Side-chain replacements in a minibinder against ribonuclease VapC

The site on the bacterial ribonuclease VapC posed a problem of mixed chemistry. Its largely helical surface placed hydrophobic side chains beside acidic and basic ones, so a binder had to cover nonpolar groups without leaving nearby polar groups short of partners. Variants of a 63-residue helical minibinder were compared at this site. Every gain, loss and unchanged result described here, like every structure, was computed rather than measured.

Target sequence: MRAGGKNACSSCSASSNGTRPTIIRPSASASEPQVPLFVDTSVWSLALRRDQTADSAEVGMLIRTIESGETLSTTGLVLQELLQGFAGPKSRDQIVERFSALPLIVPDRDDHIHAAELRNQCRRKGVQIGTIDALLAQLCIRHDLTMLTTDEDFRHVAKHAALKVWQPPL

Starting binder sequence: MTVEELMARFEALADELGPEAKWFRLIRRRQVRQLVAAGDYEGAKAALRQYIRFAERMLADRQ

This is the structural model for those sequences.
Amino acid sequence: MRAGGKNACSSCSASSNGTRPTIIRPSASASEPQVPLFVDTSVWSLALRRDQTADSAEVGMLIRTIESGETLSTTGLVLQELLQGFAGPKSRDQIVERFSALPLIVPDRDDHIHAAELRNQCRRKGVQIGTIDALLAQLCIRHDLTMLTTDEDFRHVAKHAALKVWQPPL
Amino acid sequence: MTVEELMARFEALADELGPEAKWFRLIRRRQVRQLVAAGDYEGAKAALRQYIRFAERMLADRQ
Repeated sequence: MRAGGKNACSSCSASSNGTRPTIIRPSASASEPQVPLFVDTSVWSLALRRDQTADSAEVGMLIRTIESGETLSTTGLVLQELLQGFAGPKSRDQIVERFSALPLIVPDRDDHIHAAELRNQCRRKGVQIGTIDALLAQLCIRHDLTMLTTDEDFRHVAKHAALKVWQPPL
Repeated sequence: MTVEELMARFEALADELGPEAKWFRLIRRRQVRQLVAAGDYEGAKAALRQYIRFAERMLADRQ
């Protein structure tokens, strides 16, 4: 018989303290962390133009997210807006083919109700957004997605709602 | 053909298309990598054959 001690993990006991949690600046990731993204029309339009310049931080983030395999989402309304803005049948076919590999988020009945409420709340705070933009913000909130956009209106929405908007690094 | 052989053919077609294939190439690479990571090698081959046909159509359509 033997009475051996064994490596118990009793030394890993940690008492939790009631210290206030540190408030981390809320942001879309400003660096290399992989976050689930929703990409709106403004970033896709910029990425798909032939004269796109290399100084767009948002397009760089889009490329890194495509390459990393992290969640990358959009919606049919974004696809529709892109097709309306790119004339010509060859551009249309290329956009449709590119989007066939991307998941599209579909709004449900409650999304439309909550988007209307969001738009009204924003209006009461002096932030004007359109009906489609309010729906996009609602989808990002419900799916816990970070919006990748160049539209400053969404940054104003994020001040008054649980919308996360990716911020370029300084 | 293997996934590797089909991927090499796809990449060669994308090289021939040039900068116009940038987004097509990036997104389709991602999709093939996701299928391979899920162990769906027959799905990856089927997707690559479709991508190759689409790239060939793009080459035939340019002036």

Each step made one replacement in the working design, meaning the best binder up to that point.

Step 1 made the replacement K22H in the binder's second helix, where the lysine only grazed target I63. The modelled interaction got weaker. The variant could not be placed reliably, and so marginal an original contact did not explain the loss.

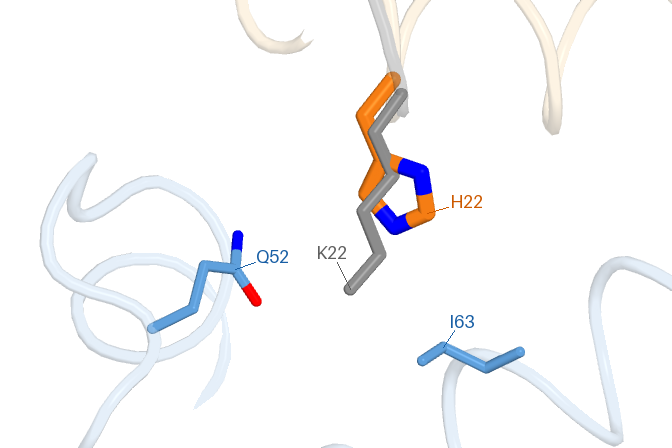
K22H is shown near target Q52 and I63, with the old side chain in gray, the new one in orange and target residues in blue. Only one of the repeated predictions is pictured each time, with dashes for its possible hydrogen bonds; the description keeps to bonds found in a majority of the models.

In step 2, Q31F put an aromatic ring in place of a second-helix glutamine that rested against target A101. This variant was expected to be a weaker binder. Its position on the target was uncertain, though the rigid ring may have been too bulky for the space.

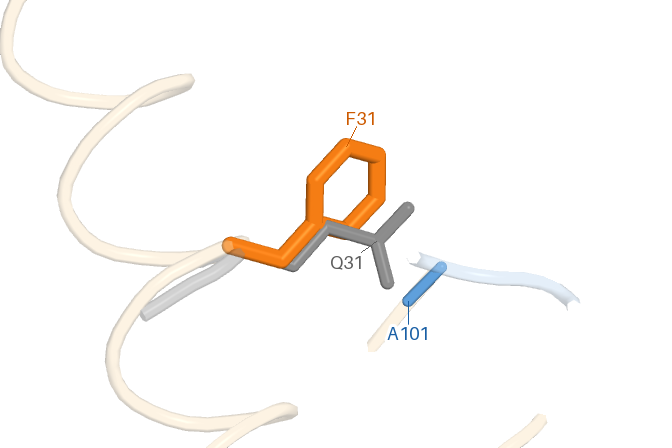
Q31F is shown beside target A101, with the variant laid onto the earlier design's pose.

Step 3, D61E, lengthened an acidic side chain in the third helix that lay against target K90. The modelled interaction stayed about the same. No dependable structure emerged, but keeping the charge plausibly made this a mild change. The aspartate was retained.

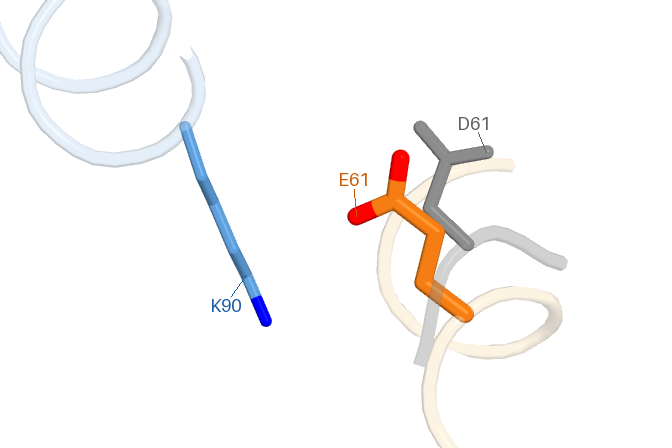
D61E is shown with target K90.

Q34H, in step 4, replaced a second-helix glutamine that brushed G69 in a target loop. The modelled interaction weakened. With little contact beforehand and no trustworthy placement afterward, the cause remained unclear.

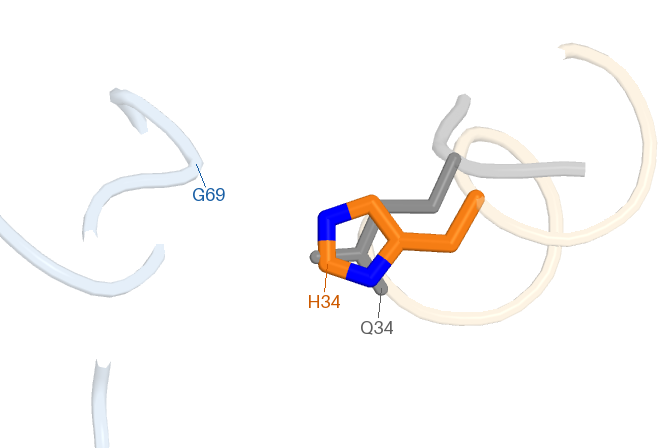
Q34H is shown with target G69.

Step 5 introduced Y51R in the third helix, where the tyrosine made only slight contact with target E97. The result was expected to be a weaker binder, and its bound arrangement was unresolved. A positive charge near a glutamate might seem attractive, but the ring may have supported the binder's own helix packing.

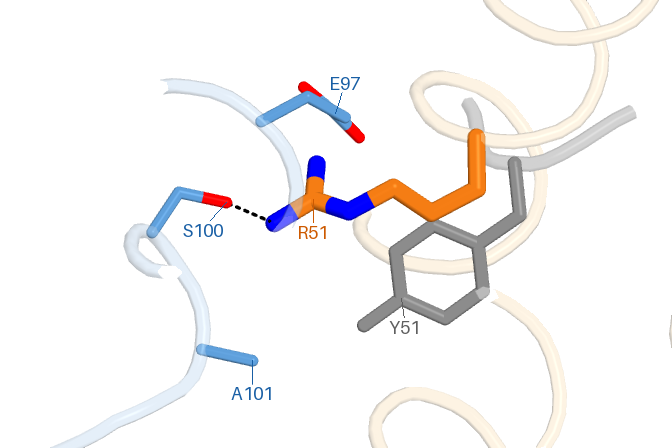
Y51R is shown with target E97, S100 and A101.

In step 6, R62Q removed a charge near the end of the third helix, at a position with no consistent target contact. The modelled interaction was essentially unchanged. The glutamine found no regular partner either, which probably accounted for the neutral result. The starting sequence remained the working design.

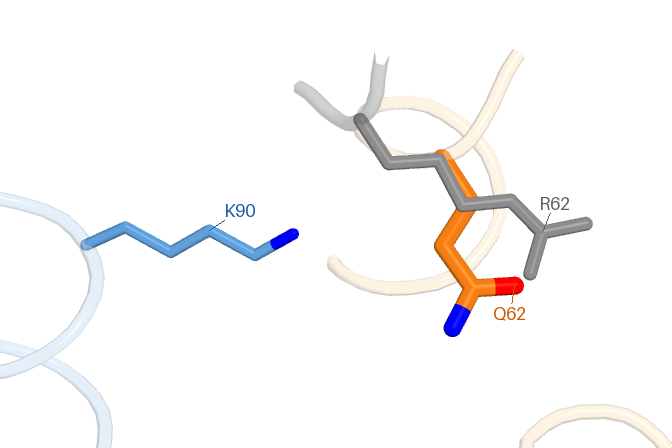
R62Q is shown with target K90.

Step 7, W23I, replaced a second-helix tryptophan that lay against target A47, L48, V59, L62, I63 and I66 and hydrogen-bonded to the backbone of A47. The modelled interaction got stronger, and the variant became the working design. The isoleucine touched only target I63, but binder F24 now met target R98, binder I27 met target I66, and binder M58 met target Q94. Binder R28 stopped packing against target E97. The smaller side chain probably let the binder settle more favorably elsewhere.

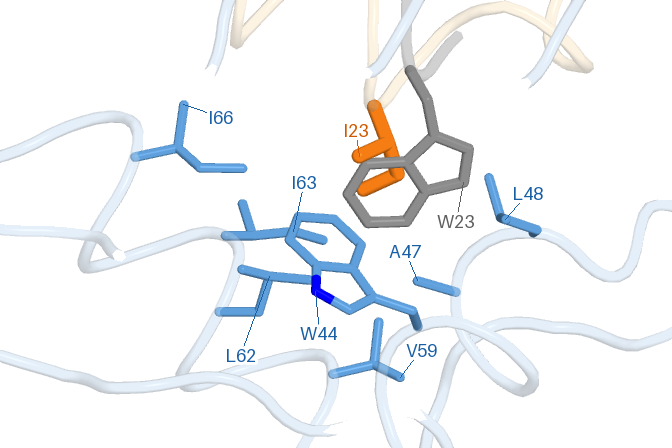
W23I is shown among target W44, A47, L48, V59, L62, I63 and I66.

Step 8 made I27H in the second helix, where the isoleucine nestled among target W44, I66, A101 and L102. The variant was expected to be a much weaker binder. No reliable complex was obtained, but a polar imidazole was probably a poor match for this hydrophobic patch.

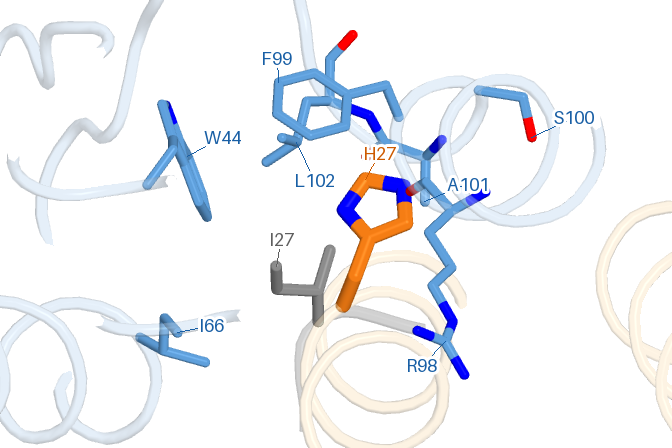
I27H is shown near target W44, I66, A101 and L102, with the variant laid onto the earlier design's pose.

In step 9, F54I replaced a third-helix ring lying across target D93, Q94 and E97. The modelled interaction held about level, and the replacement was not carried forward. Isoleucine kept only the contact with target E97, suggesting that the ring's wider reach added little.

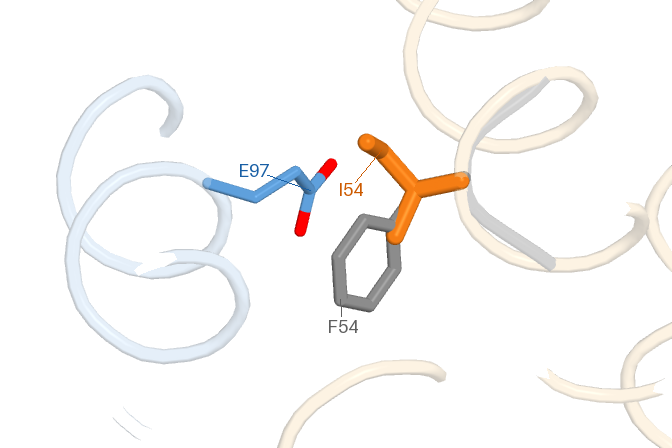
F54I is shown with target E97, with the old binder laid onto the new pose.

Step 10, I23F, exchanged the isoleucine touching target I63 for an aromatic residue. The modelled interaction became weaker. Phenylalanine reached target A47, L62, I63 and I66, but packing was lost between binder E20 and target R50, and between binder I27 and target I66. As with tryptophan, a large ring here seemed to gain local contact at its neighbors' expense.

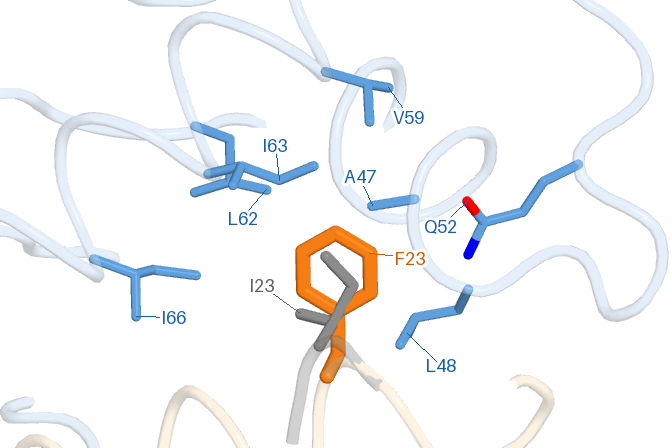
I23F is shown among target A47, L62, I63 and I66.

E20K, in step 11, reversed the charge of a binder loop residue that lay against target R50 and formed a salt bridge with it. The variant was expected to bind about as well, and the glutamate stayed. Lysine only skimmed target R50, so the salt bridge apparently contributed little, as is common for ion pairs exposed to water.

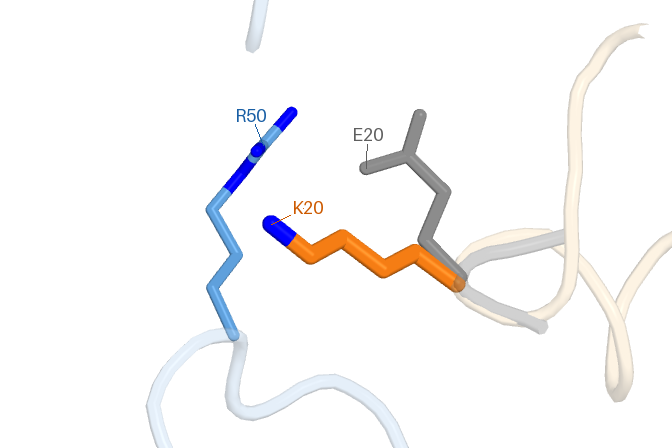
E20K is shown with target R50.

Step 12 made R30H in the second helix. The arginine hydrogen-bonded to the backbone of target T65, I66 and E70 and leaned on I66 and G69. A weaker modelled interaction followed. Histidine retained only the contact with target G69, probably because it lacked the reach and the spread of hydrogen-bond donors needed to engage those backbone carbonyls.

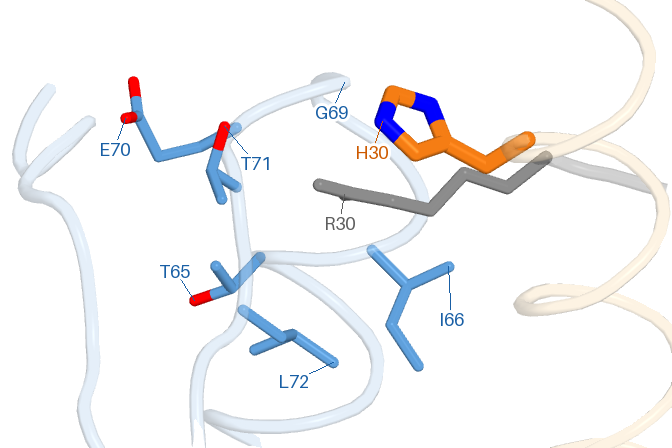
R30H is shown with target T65, I66, G69 and E70.

In step 13, Q50H replaced a third-helix glutamine that hydrogen-bonded to target E97 and S100 and also rested on E97. The modelled interaction barely moved, and the working design kept its glutamine. Histidine preserved the bond to target E97, and the other contacts appeared dispensable.

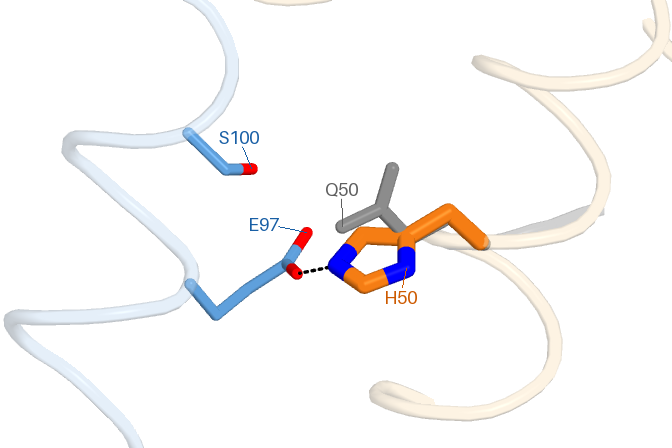
Q50H is shown with target E97 and S100.

Step 14, I27F, enlarged the side chain seated against target W44, I66, A101 and L102. A weaker binder was expected, and its placement was uncertain. Together with the histidine result, this suggested that the patch favored a compact aliphatic shape as well as nonpolar character.

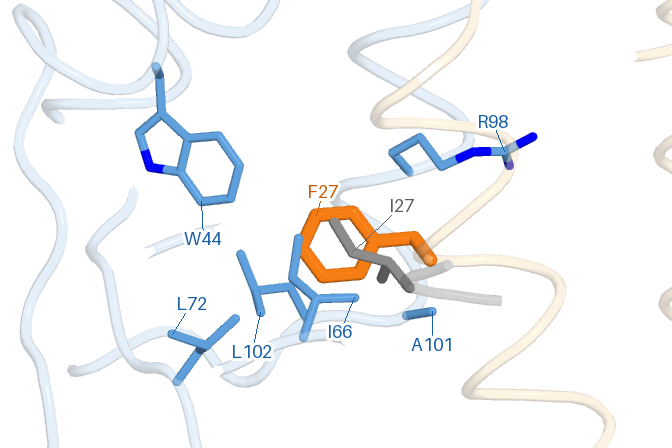
I27F is shown among target W44, I66, L72, R98, A101 and L102.

Step 15 introduced L26V in the second helix, where the leucine now made only glancing contact with target I63, I66 and E67. The modelled interaction got much weaker. The variant had no dependable pose, and those light contacts did not explain so large an effect. Valine's shorter reach or lower helix propensity may have contributed.

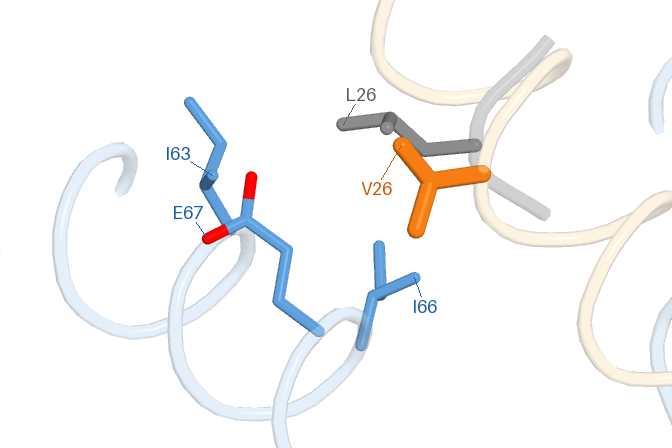
L26V is shown with target I63, I66 and E67.

In step 16, F24N put a small amide in place of a second-helix ring that rested on target R98. The variant was expected to be a much stronger binder and became the working design. Asparagine hydrogen-bonded to target R98 and the backbone of target Q94, while fitting against E97 and R98. Binder E20 gained a backbone hydrogen bond with target Q94, and binder I23 and I27 both came against target R98, although binder Q50 lost its bond to target E97. The amide probably satisfied polar groups that the ring could only cover, while its smaller size let neighbors approach.

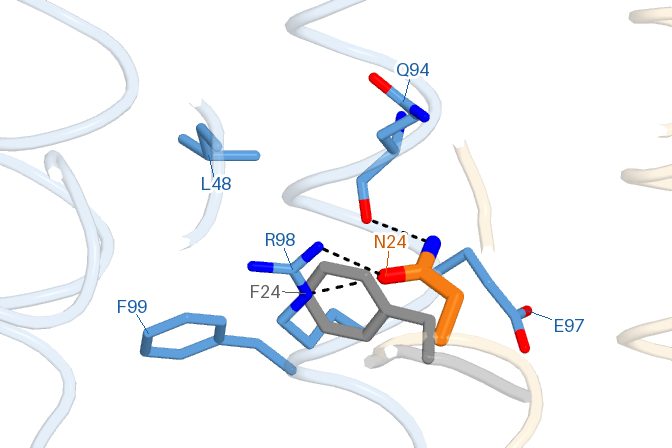
F24N is shown with target L48, Q94, E97, R98 and F99.

Step 17 made R30H in this new background, where the arginine bonded to the backbone of target T65 and E70 and lay along I66 and G69. The modelled interaction became far weaker. Histidine again touched only target G69, pointing to the lost backbone bonds as a likely cause.

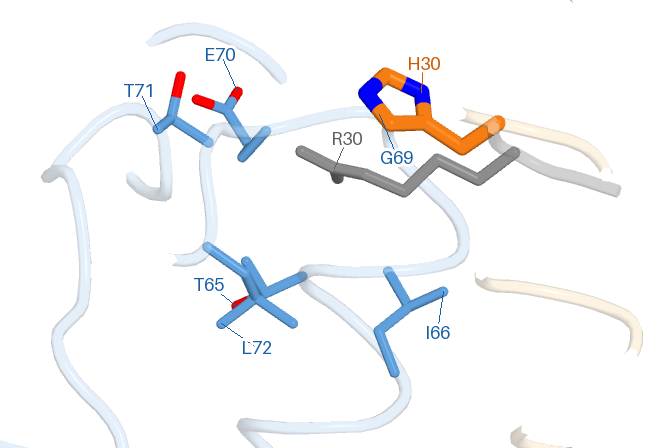
R30H is shown with target T65, I66, G69, E70, T71 and L72.

E20S, in step 18, shortened the binder loop residue whose contact was now a backbone hydrogen bond with target Q94. The modelled interaction was about as strong as before, and the replacement was not adopted. Serine made the same bond, consistent with a contact that depended little on the side chain.

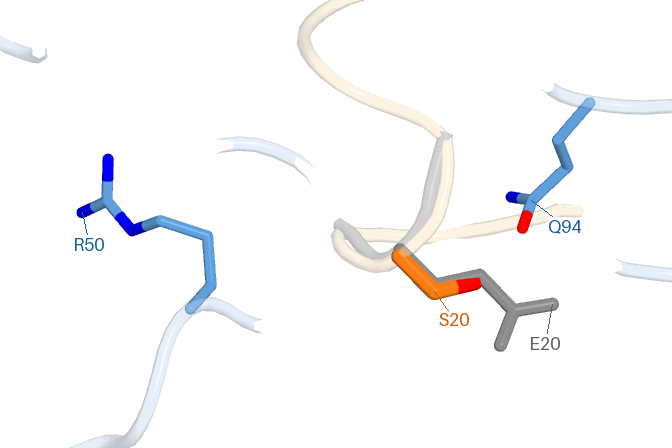
E20S is shown with target R50 and Q94.

Step 19, R30Y, put tyrosine in place of the arginine that engaged the backbone of target T65 and E70 and touched I66 and G69. This variant was expected to be a much weaker binder. Tyrosine lay against target G69 and bonded to its backbone, but made none of the other contacts. Its hydroxyl apparently could not substitute for a guanidinium group on a long, flexible chain.

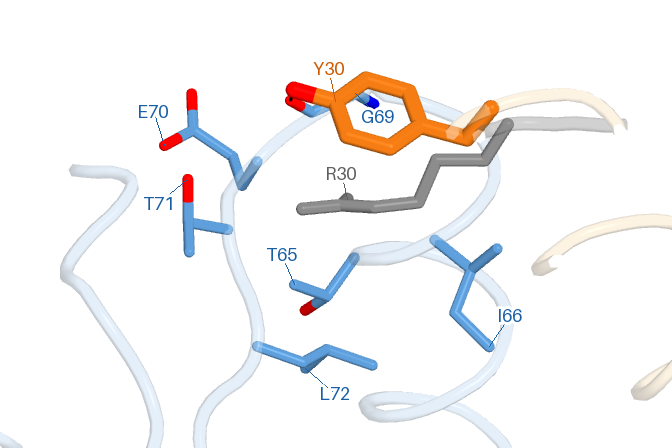
R30Y is shown with target T65, I66, G69 and E70.

The best design overall was the one from step 16, carrying W23I and F24N. It was expected to be a much stronger binder than the starting design, and its interface was predicted with confidence.

Final binder sequence: MTVEELMARFEALADELGPEAKINRLIRRRQVRQLVAAGDYEGAKAALRQYIRFAERMLADRQ

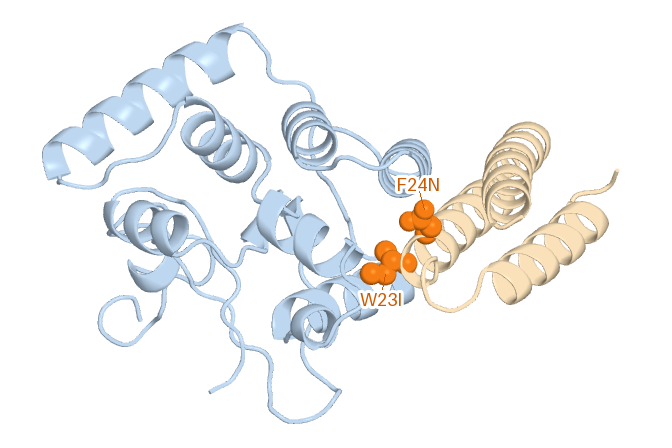
The whole final complex is shown with the target in pale blue, the binder in pale orange and the side chains that differ from the start as orange spheres.

The predictions favored an interface carried by the binder's second helix. They preferred isoleucine over a large aromatic residue at position 23, and a small hydrogen-bonding asparagine at 24, facing target Q94 and R98. Position 27 called for a compact aliphatic side chain against target W44, I66, A101 and L102, and position 30 for arginine, reaching the backbone of target T65 and E70. Binder L26 was particularly worth keeping, and K22, Q31, Q34 and Y51 also fared better than the single alternative tried at each. Binder R28 and R57 formed salt bridges with target E97 and D93, respectively, but their importance was not tested. Binder positions 20, 50, 54, 61 and 62 tolerated the replacements tried.

The predictions disfavored rings at binder positions 23, 27 and 30, phenylalanine at 24 or 31, and valine at 26. Overall, they favored side chains that matched the local polarity of the target and left room for their neighbors to fit.